# Substitutions in a minibinder against an integrase DNA-binding domain-containing protein

The target is an integrase DNA-binding domain-containing protein from Xanthomonadales.

Target sequence, possibly a single domain: MSSALTKRIVLTAEPRDRPYELRDAQVRGLILRVQPSGHKAWIVTWAHGKRRTLGSVEHLTLDQARDQARQAVAEYVQSGLPALAKTKPTSCDVQIARPRMQCL

Starting binder sequence: SDLMMVRELERLVEEELAKARDDPDDAVEKIMIMAMRMARYSPFMRRLHRAFRRVLKEYPGVKDAVREQLRVVRRFRREAERAANQ

Here is the predicted structure of the unmutated complex.
């Protein structure tokens, strides 16, 4: 019974007394979570009880959130984990620095 | 300051209204994201963001909504100018 989110729905969603969630019909697993404070965050879920926060509406558009949600689900299917944070994907210029040895 | 933020937001609204309407939902999104960011910094800007949100609910057409947002932001700019001249 859910419909696809639209930019208007996201931008006009009002805070309520308790946190609530709106599911996207276009990308299964993408959720908009609205806090009573008015803060809005994108969440991706790939299994019951499994979720990860993608970022806030201030930083991710609906299209970007959909892309990231699709990517996270695809990575989970392949590796069993959601997409990892990508802090320095283009650090190849540092020849001696091995990110996997320096990353915690 | 409130005055600097409302002037910058007015500039964005004017710019988006002047664009060709091939992708009208992008204009609303840019405007609302900027207003939302500014709302974190002052109650004045929070009130303006709320007013913009009401406009989107009342004006389903994107062009009409952005035109009304321009009227709203200009009203808030005049309010901020009066406050700055105290």

All structures and binding effects here are model predictions, so experiments might show something different.

## 1. L56F

Binder L56, in helix 3, rests against target T12 and makes a backbone hydrogen bond to target R8. For mutant L56F, predicted binding is greatly diminished, and the starting sequence remains the working design. The variant cannot be placed reliably on the target, perhaps because a rigid aromatic ring does not fit where leucine sits.

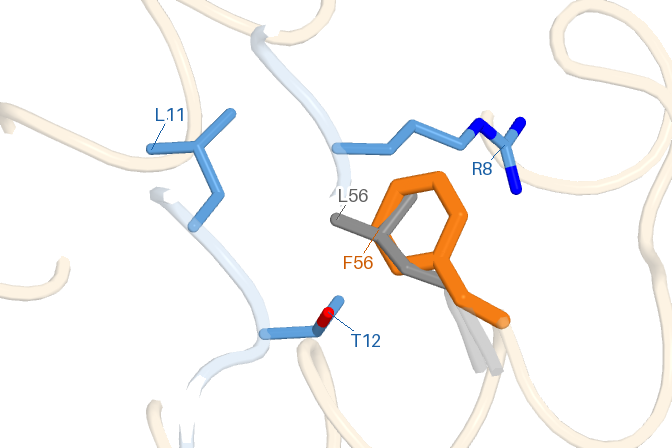
L56F laid onto the earlier pose, with the old side chain gray, the new one orange and target R8, L11 and T12 blue. In every panel, a dashed line is a polar contact in that particular model; only those that persist from model to model count as bonds in the text.

## 2. P24S

Binder P24 lies in the loop before helix 2 and has no lasting contact with the target. Once P24S is introduced, the predicted interaction strengthens, and the variant becomes the working design. Serine makes no steady contact either, but neighboring D25 now lies against target R8, while binder R53 comes near the like-charged target K40. Removing proline's backbone constraint may let the start of helix 2 settle more favorably.

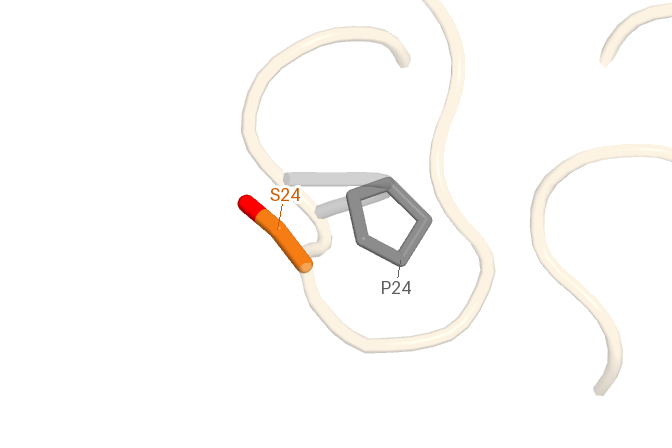
P24S, with no target residue close enough to be drawn.

## 3. D25P/D26N

At the start of helix 2, binder D25 touches target K7 and R8, forming a salt bridge with R8, and binder D26 forms one with K7. If D25P/D26N were made, binding would probably be severely compromised, so the working design stands. The pose shifts: P25 touches only K7, N26 hydrogen-bonds to K7, and binder E29 leaves target L11. Losing both negative charges beside these basic residues is a plausible cause, though neither substitution is tested alone.

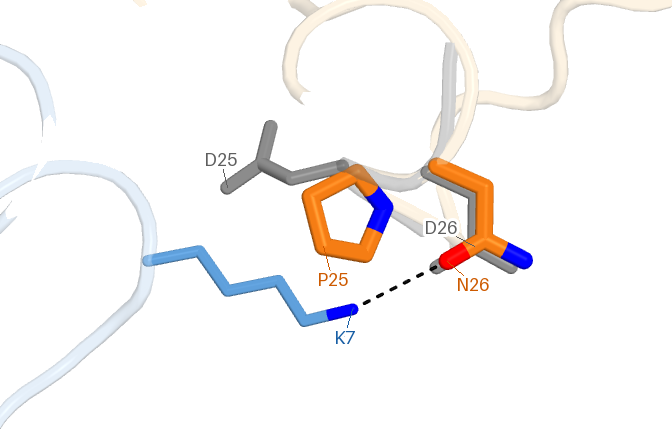
D25P/D26N beside target K7, with the old binder laid onto the new pose.

## 4. D25L/I33M

Binder D25 contacts target K7 and R8, while I33, farther along helix 2, touches target E58. Mutant D25L/I33M shows enhanced binding in the prediction, and both substitutions join the working design. L25 gives up the salt bridge but stays against K7 and R8. M33 reaches target H59 and T61 as well as E58, and binder K57 stops leaning on target E14. Flexible methionine may follow this loop better than branched isoleucine, but the gain belongs to the pair.

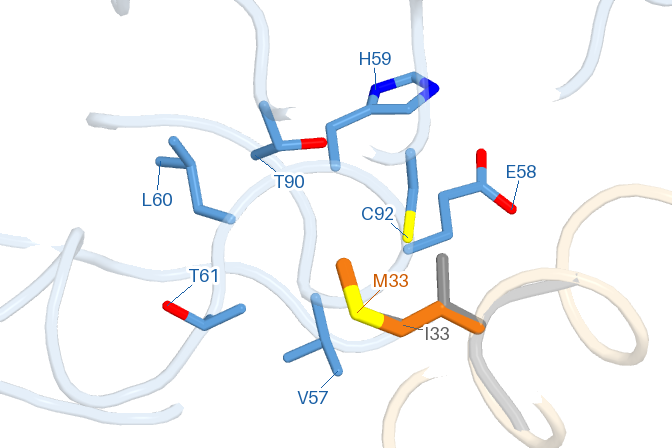
I33M near target V57 through T61, with the old binder laid onto the new pose.

## 5. M33H

Binder M33 lies across target E58, H59 and T61. Once M33H is introduced, the modelled interaction weakens sharply, and methionine is kept. Histidine retains only E58, and as the pose shifts, binder E29 loses target T61 and binder M36 loses target V57. A stiff, polar ring seems unable to cover the loop as methionine does.

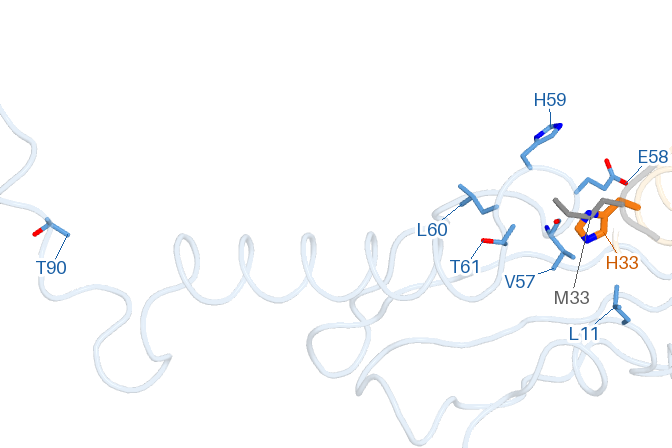
M33H with target L11, V57 through T61, and T90.

## 6. M32E/R40K

In helix 2, binder M32 meets target L11, and binder R40 forms a salt bridge with target E58. With M32E/R40K, binding would probably be badly compromised, so neither is retained. No reliable bound arrangement emerges. A charge against hydrophobic L11 could be costly, and lysine may pair with E58 less well than arginine, but the two effects cannot be separated.

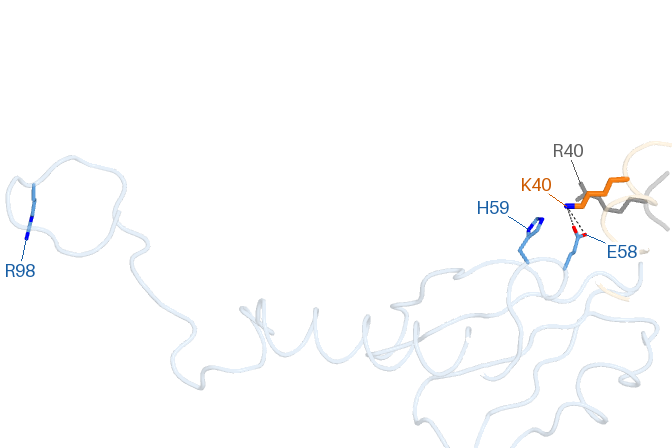
R40K with target E58, H59 and R98.

## 7. L25V

Binder L25 sits against target K7 and R8. For mutant L25V, computed binding is greatly diminished, and leucine stays. Valine keeps K7 but loses R8, although binder K57 settles back against target E14. Valine is probably too short to span both basic residues, and its branching near the backbone also suits a helix less well.

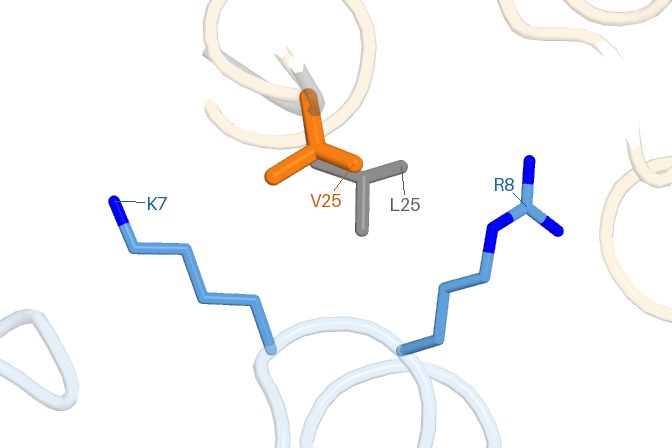
L25V with target K7 and R8.

## 8. R37K/Y41Q

Late in helix 2, binder R37 touches target E58, and binder Y41 touches target P99. Once R37K/Y41Q is introduced, the predicted interaction weakens, leaving the working design unchanged. K37 still meets E58, but Q41 has no stable partner, and binder L56 loses a contact with target L11. Either the missing aromatic surface or lysine's more limited hydrogen bonding could be responsible.

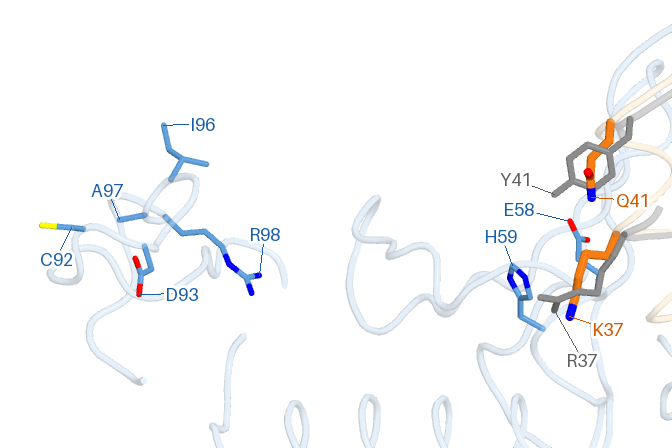
R37K/Y41Q with target E58, H59, C92, D93 and I96 through R98.

## 9. L25S

Binder L25 spans target K7 and R8 from the start of helix 2. If L25S were made, binding would probably be much poorer, so it is not adopted. Serine touches K7 alone, and binder K57 again returns to target E14. Polar serine and nonpolar valine both lose R8, which suggests that engaging this arginine matters more than hydrophobicity alone.

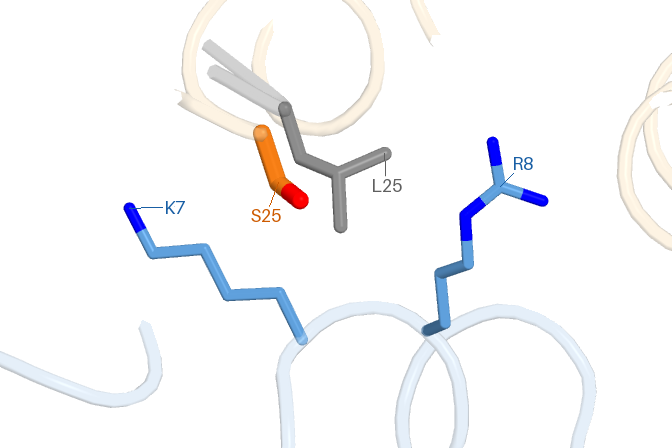
L25S with target K7 and R8.

## 10. R37I

Binder R37 lies against the acidic target residue E58. Mutant R37I has sharply diminished predicted binding, and arginine remains. The variant's placement is too uncertain to assign contacts. Isoleucine lacks both the reach and the positive charge that likely suit this part of the target loop.

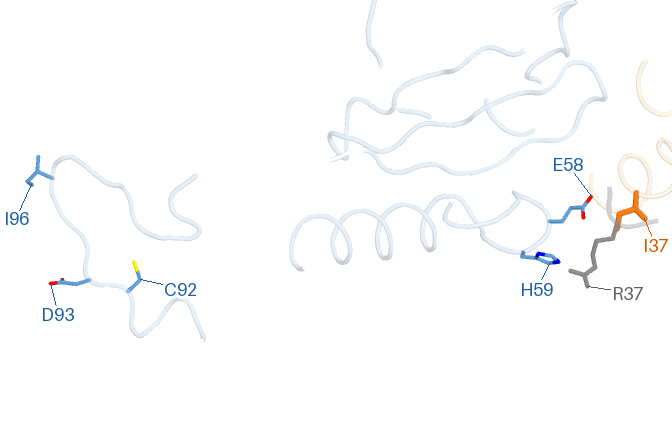
R37I with target E58, H59, C92, D93 and I96.

## 11. E29L/R37N

Binder E29, in helix 2, touches target K7, L11 and T61 and forms a salt bridge with K7, while binder R37 meets target E58. Once E29L/R37N is introduced, the computed interaction weakens greatly, and both substitutions are dropped. There is no trustworthy pose to inspect. Each removes a charge that complements the target, so either could account for the loss.

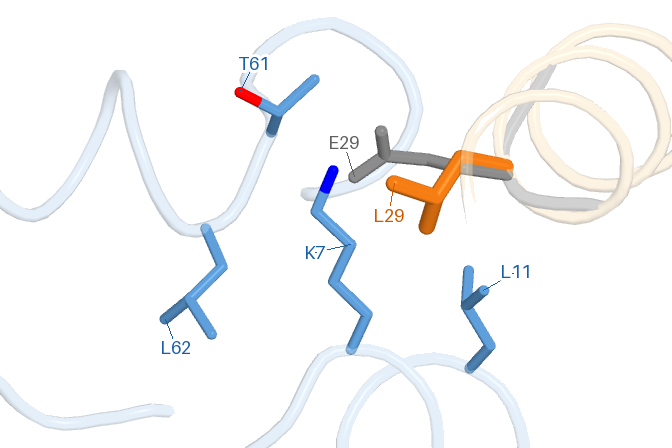
E29L laid onto the earlier pose, with target K7, L11, T61 and L62.

## 12. Y59M

Binder Y59, in the loop after helix 3, only grazes target R8. If Y59M were made, binding would probably be about the same, and the working design keeps tyrosine. Methionine's contact with R8 is just as marginal, suggesting that the aromatic ring contributes little to the interface.

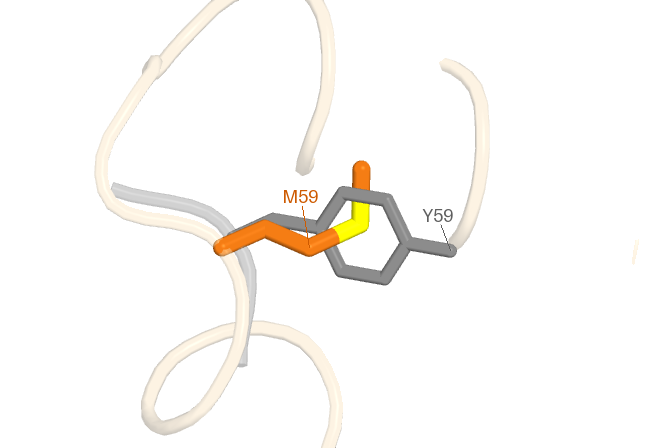
Y59M, with no target residue near enough to be drawn.

## 13. M32F

Binder M32 makes a hydrophobic contact with target L11. For mutant M32F, modelled binding is greatly diminished, so methionine stays. Phenylalanine still meets L11, and binder R40, L56 and K57 gain close contact with target E58, R8 and E14, respectively. These contacts do not explain the loss, and they show that touching more of the target need not improve a design.

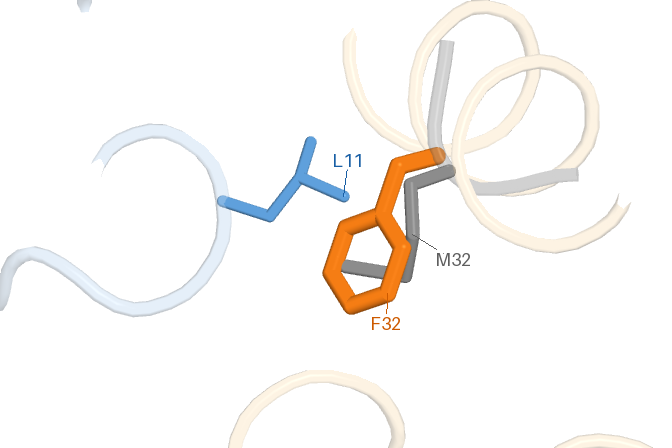
M32F with target L11.

## 14. L25D/R53K

Binder L25 rests on target K7 and R8. In helix 3, binder R53 touches target T12 and forms a salt bridge with target E14, but also sits near the positive target K40. Once L25D/R53K is introduced, the predicted interaction strengthens, and this becomes the working design.

The restored D25 touches K7 and R8 and recovers its salt bridge with R8. K53 keeps T12 and the E14 bridge without approaching K40. Binder E29 gains a hydrogen bond to the backbone of target L62, although binder D26 now nears the like-charged target D63 and binder L56 leaves target L11. Better overall charge pairing may explain the gain, but neither substitution is isolated.

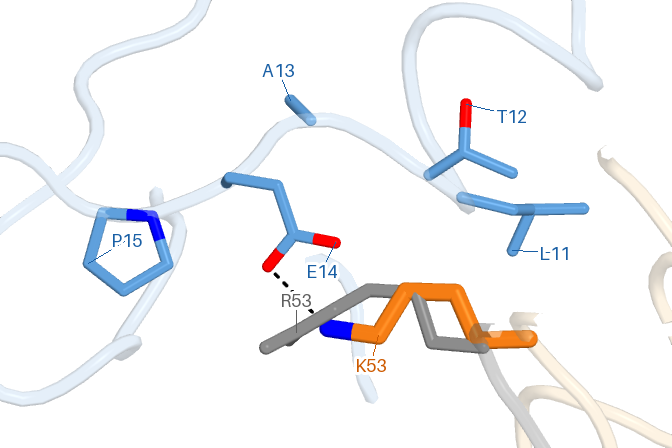
R53K with target L11 through P15.

## 15. E29I/L56E

Binder E29 pairs with target K7, touches L11 and T61, and hydrogen-bonds to the L62 backbone. Binder L56 meets target T12 and makes a backbone hydrogen bond to target R8. With E29I/L56E, binding would probably be severely compromised, so the working design is unchanged. No dependable complex is predicted. Isoleucine cannot reproduce glutamate's polar bonds, and a charge at 56 may fit poorly where leucine rests, but their shares are unknown.

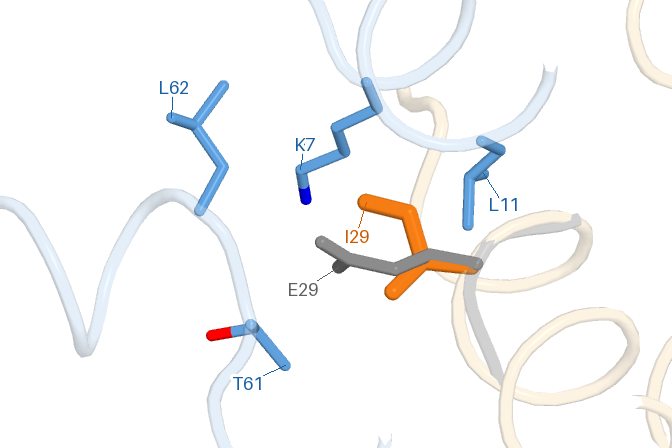
E29I laid onto the earlier pose, with target K7, L11, T61 and L62.

## 16. G61A

Binder G61, in the loop after helix 3, just brushes target R8. In mutant G61A, predicted binding is essentially preserved, and the working design retains glycine. Alanine also makes only glancing contact with R8, so its methyl group appears to be tolerated without adding anything useful.

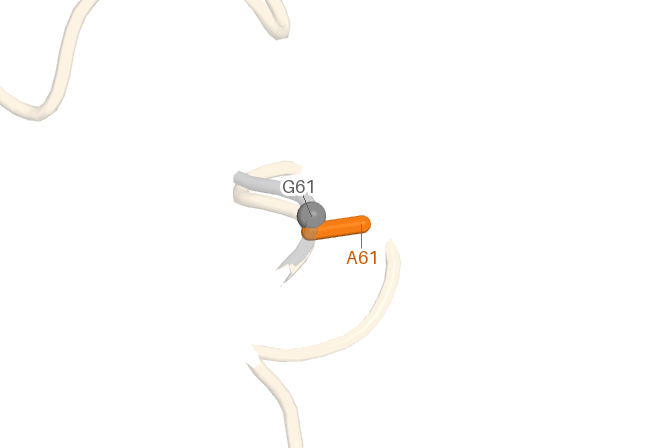
G61A, with no target residue close enough to appear.

## 17. P60Y/G61Y

In the same loop, binder P60 makes a backbone hydrogen bond to target R8, which binder G61 scarcely reaches. Once P60Y/G61Y is introduced, the modelled interaction weakens, and the pair is not kept. Y60 preserves the hydrogen bond, Y61 remains peripheral, and binder L56 regains target L11. The contacts offer no clear cause, though replacing both proline and glycine may disturb the loop's shape.

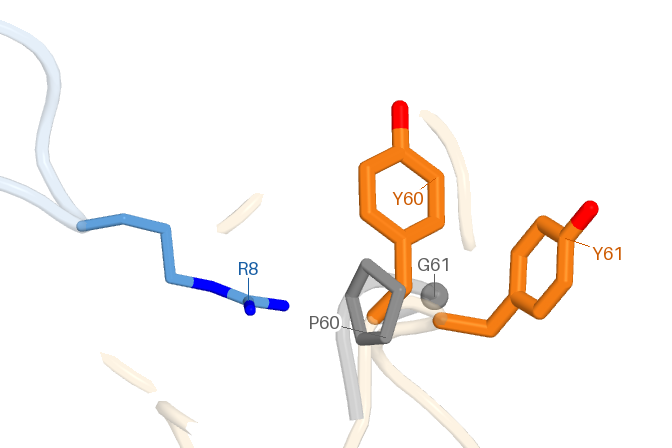
P60Y/G61Y with target R8.

## What this target wants from a binder

The best design is the one from trial 14. It differs from the start by P24S/I33M/R53K, since position 25 has returned to aspartate. Its predicted binding is far better than the starting design's, and its interface is modelled with confidence.

Final binder sequence: SDLMMVRELERLVEEELAKARDDSDDAVEKIMMMAMRMARYSPFMRRLHRAFKRVLKEYPGVKDAVREQLRVVRRFRREAERAANQ

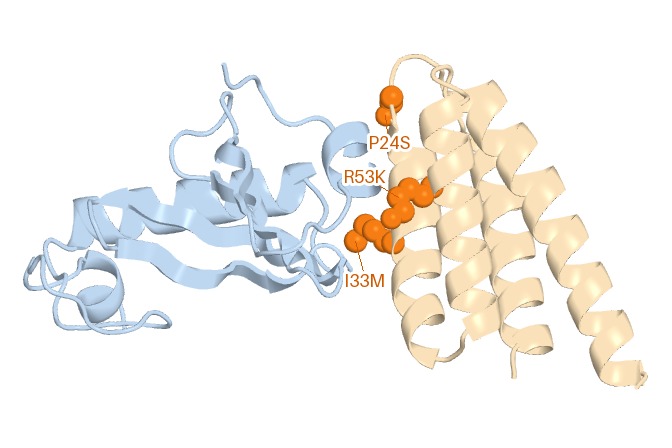
The whole final complex, with the target pale blue, the binder pale orange and the side chains that differ from the start as orange spheres.

The predictions favor a helix 2 that runs from acidic through hydrophobic to basic. At its start, binder D25, D26 and E29 complement target K7 and R8, with E29 also reaching the target's L62 backbone. Position 25 does best when it engages R8, as aspartate and leucine both do, and serine is preferred to proline just before it. In the middle, the flexible binder methionines M32, M33 and M36 cover target L11 and the loop from V57 to T61, although M36 is never varied. Farther along, binder R37 and R40 supply long, positive side chains for target E58.

On helix 3, the favored arrangement has binder K53 and K57 pairing with target E14 and binder L56 resting on target T12. Binder L56, Y59 and P60 also hold target R8 through backbone hydrogen bonds, and this loop tolerates Y59M or G61A without benefit.

The single substitutions argue against valine or serine at binder position 25, phenylalanine at 32 or 56, histidine at 33 and isoleucine at 37. Less directly, the paired trials argue against removing the acids at 26 and 29, adding acids at 32 or 56, and putting tyrosines at both 60 and 61. They also favor leaving R37, R40 and Y41 as they are.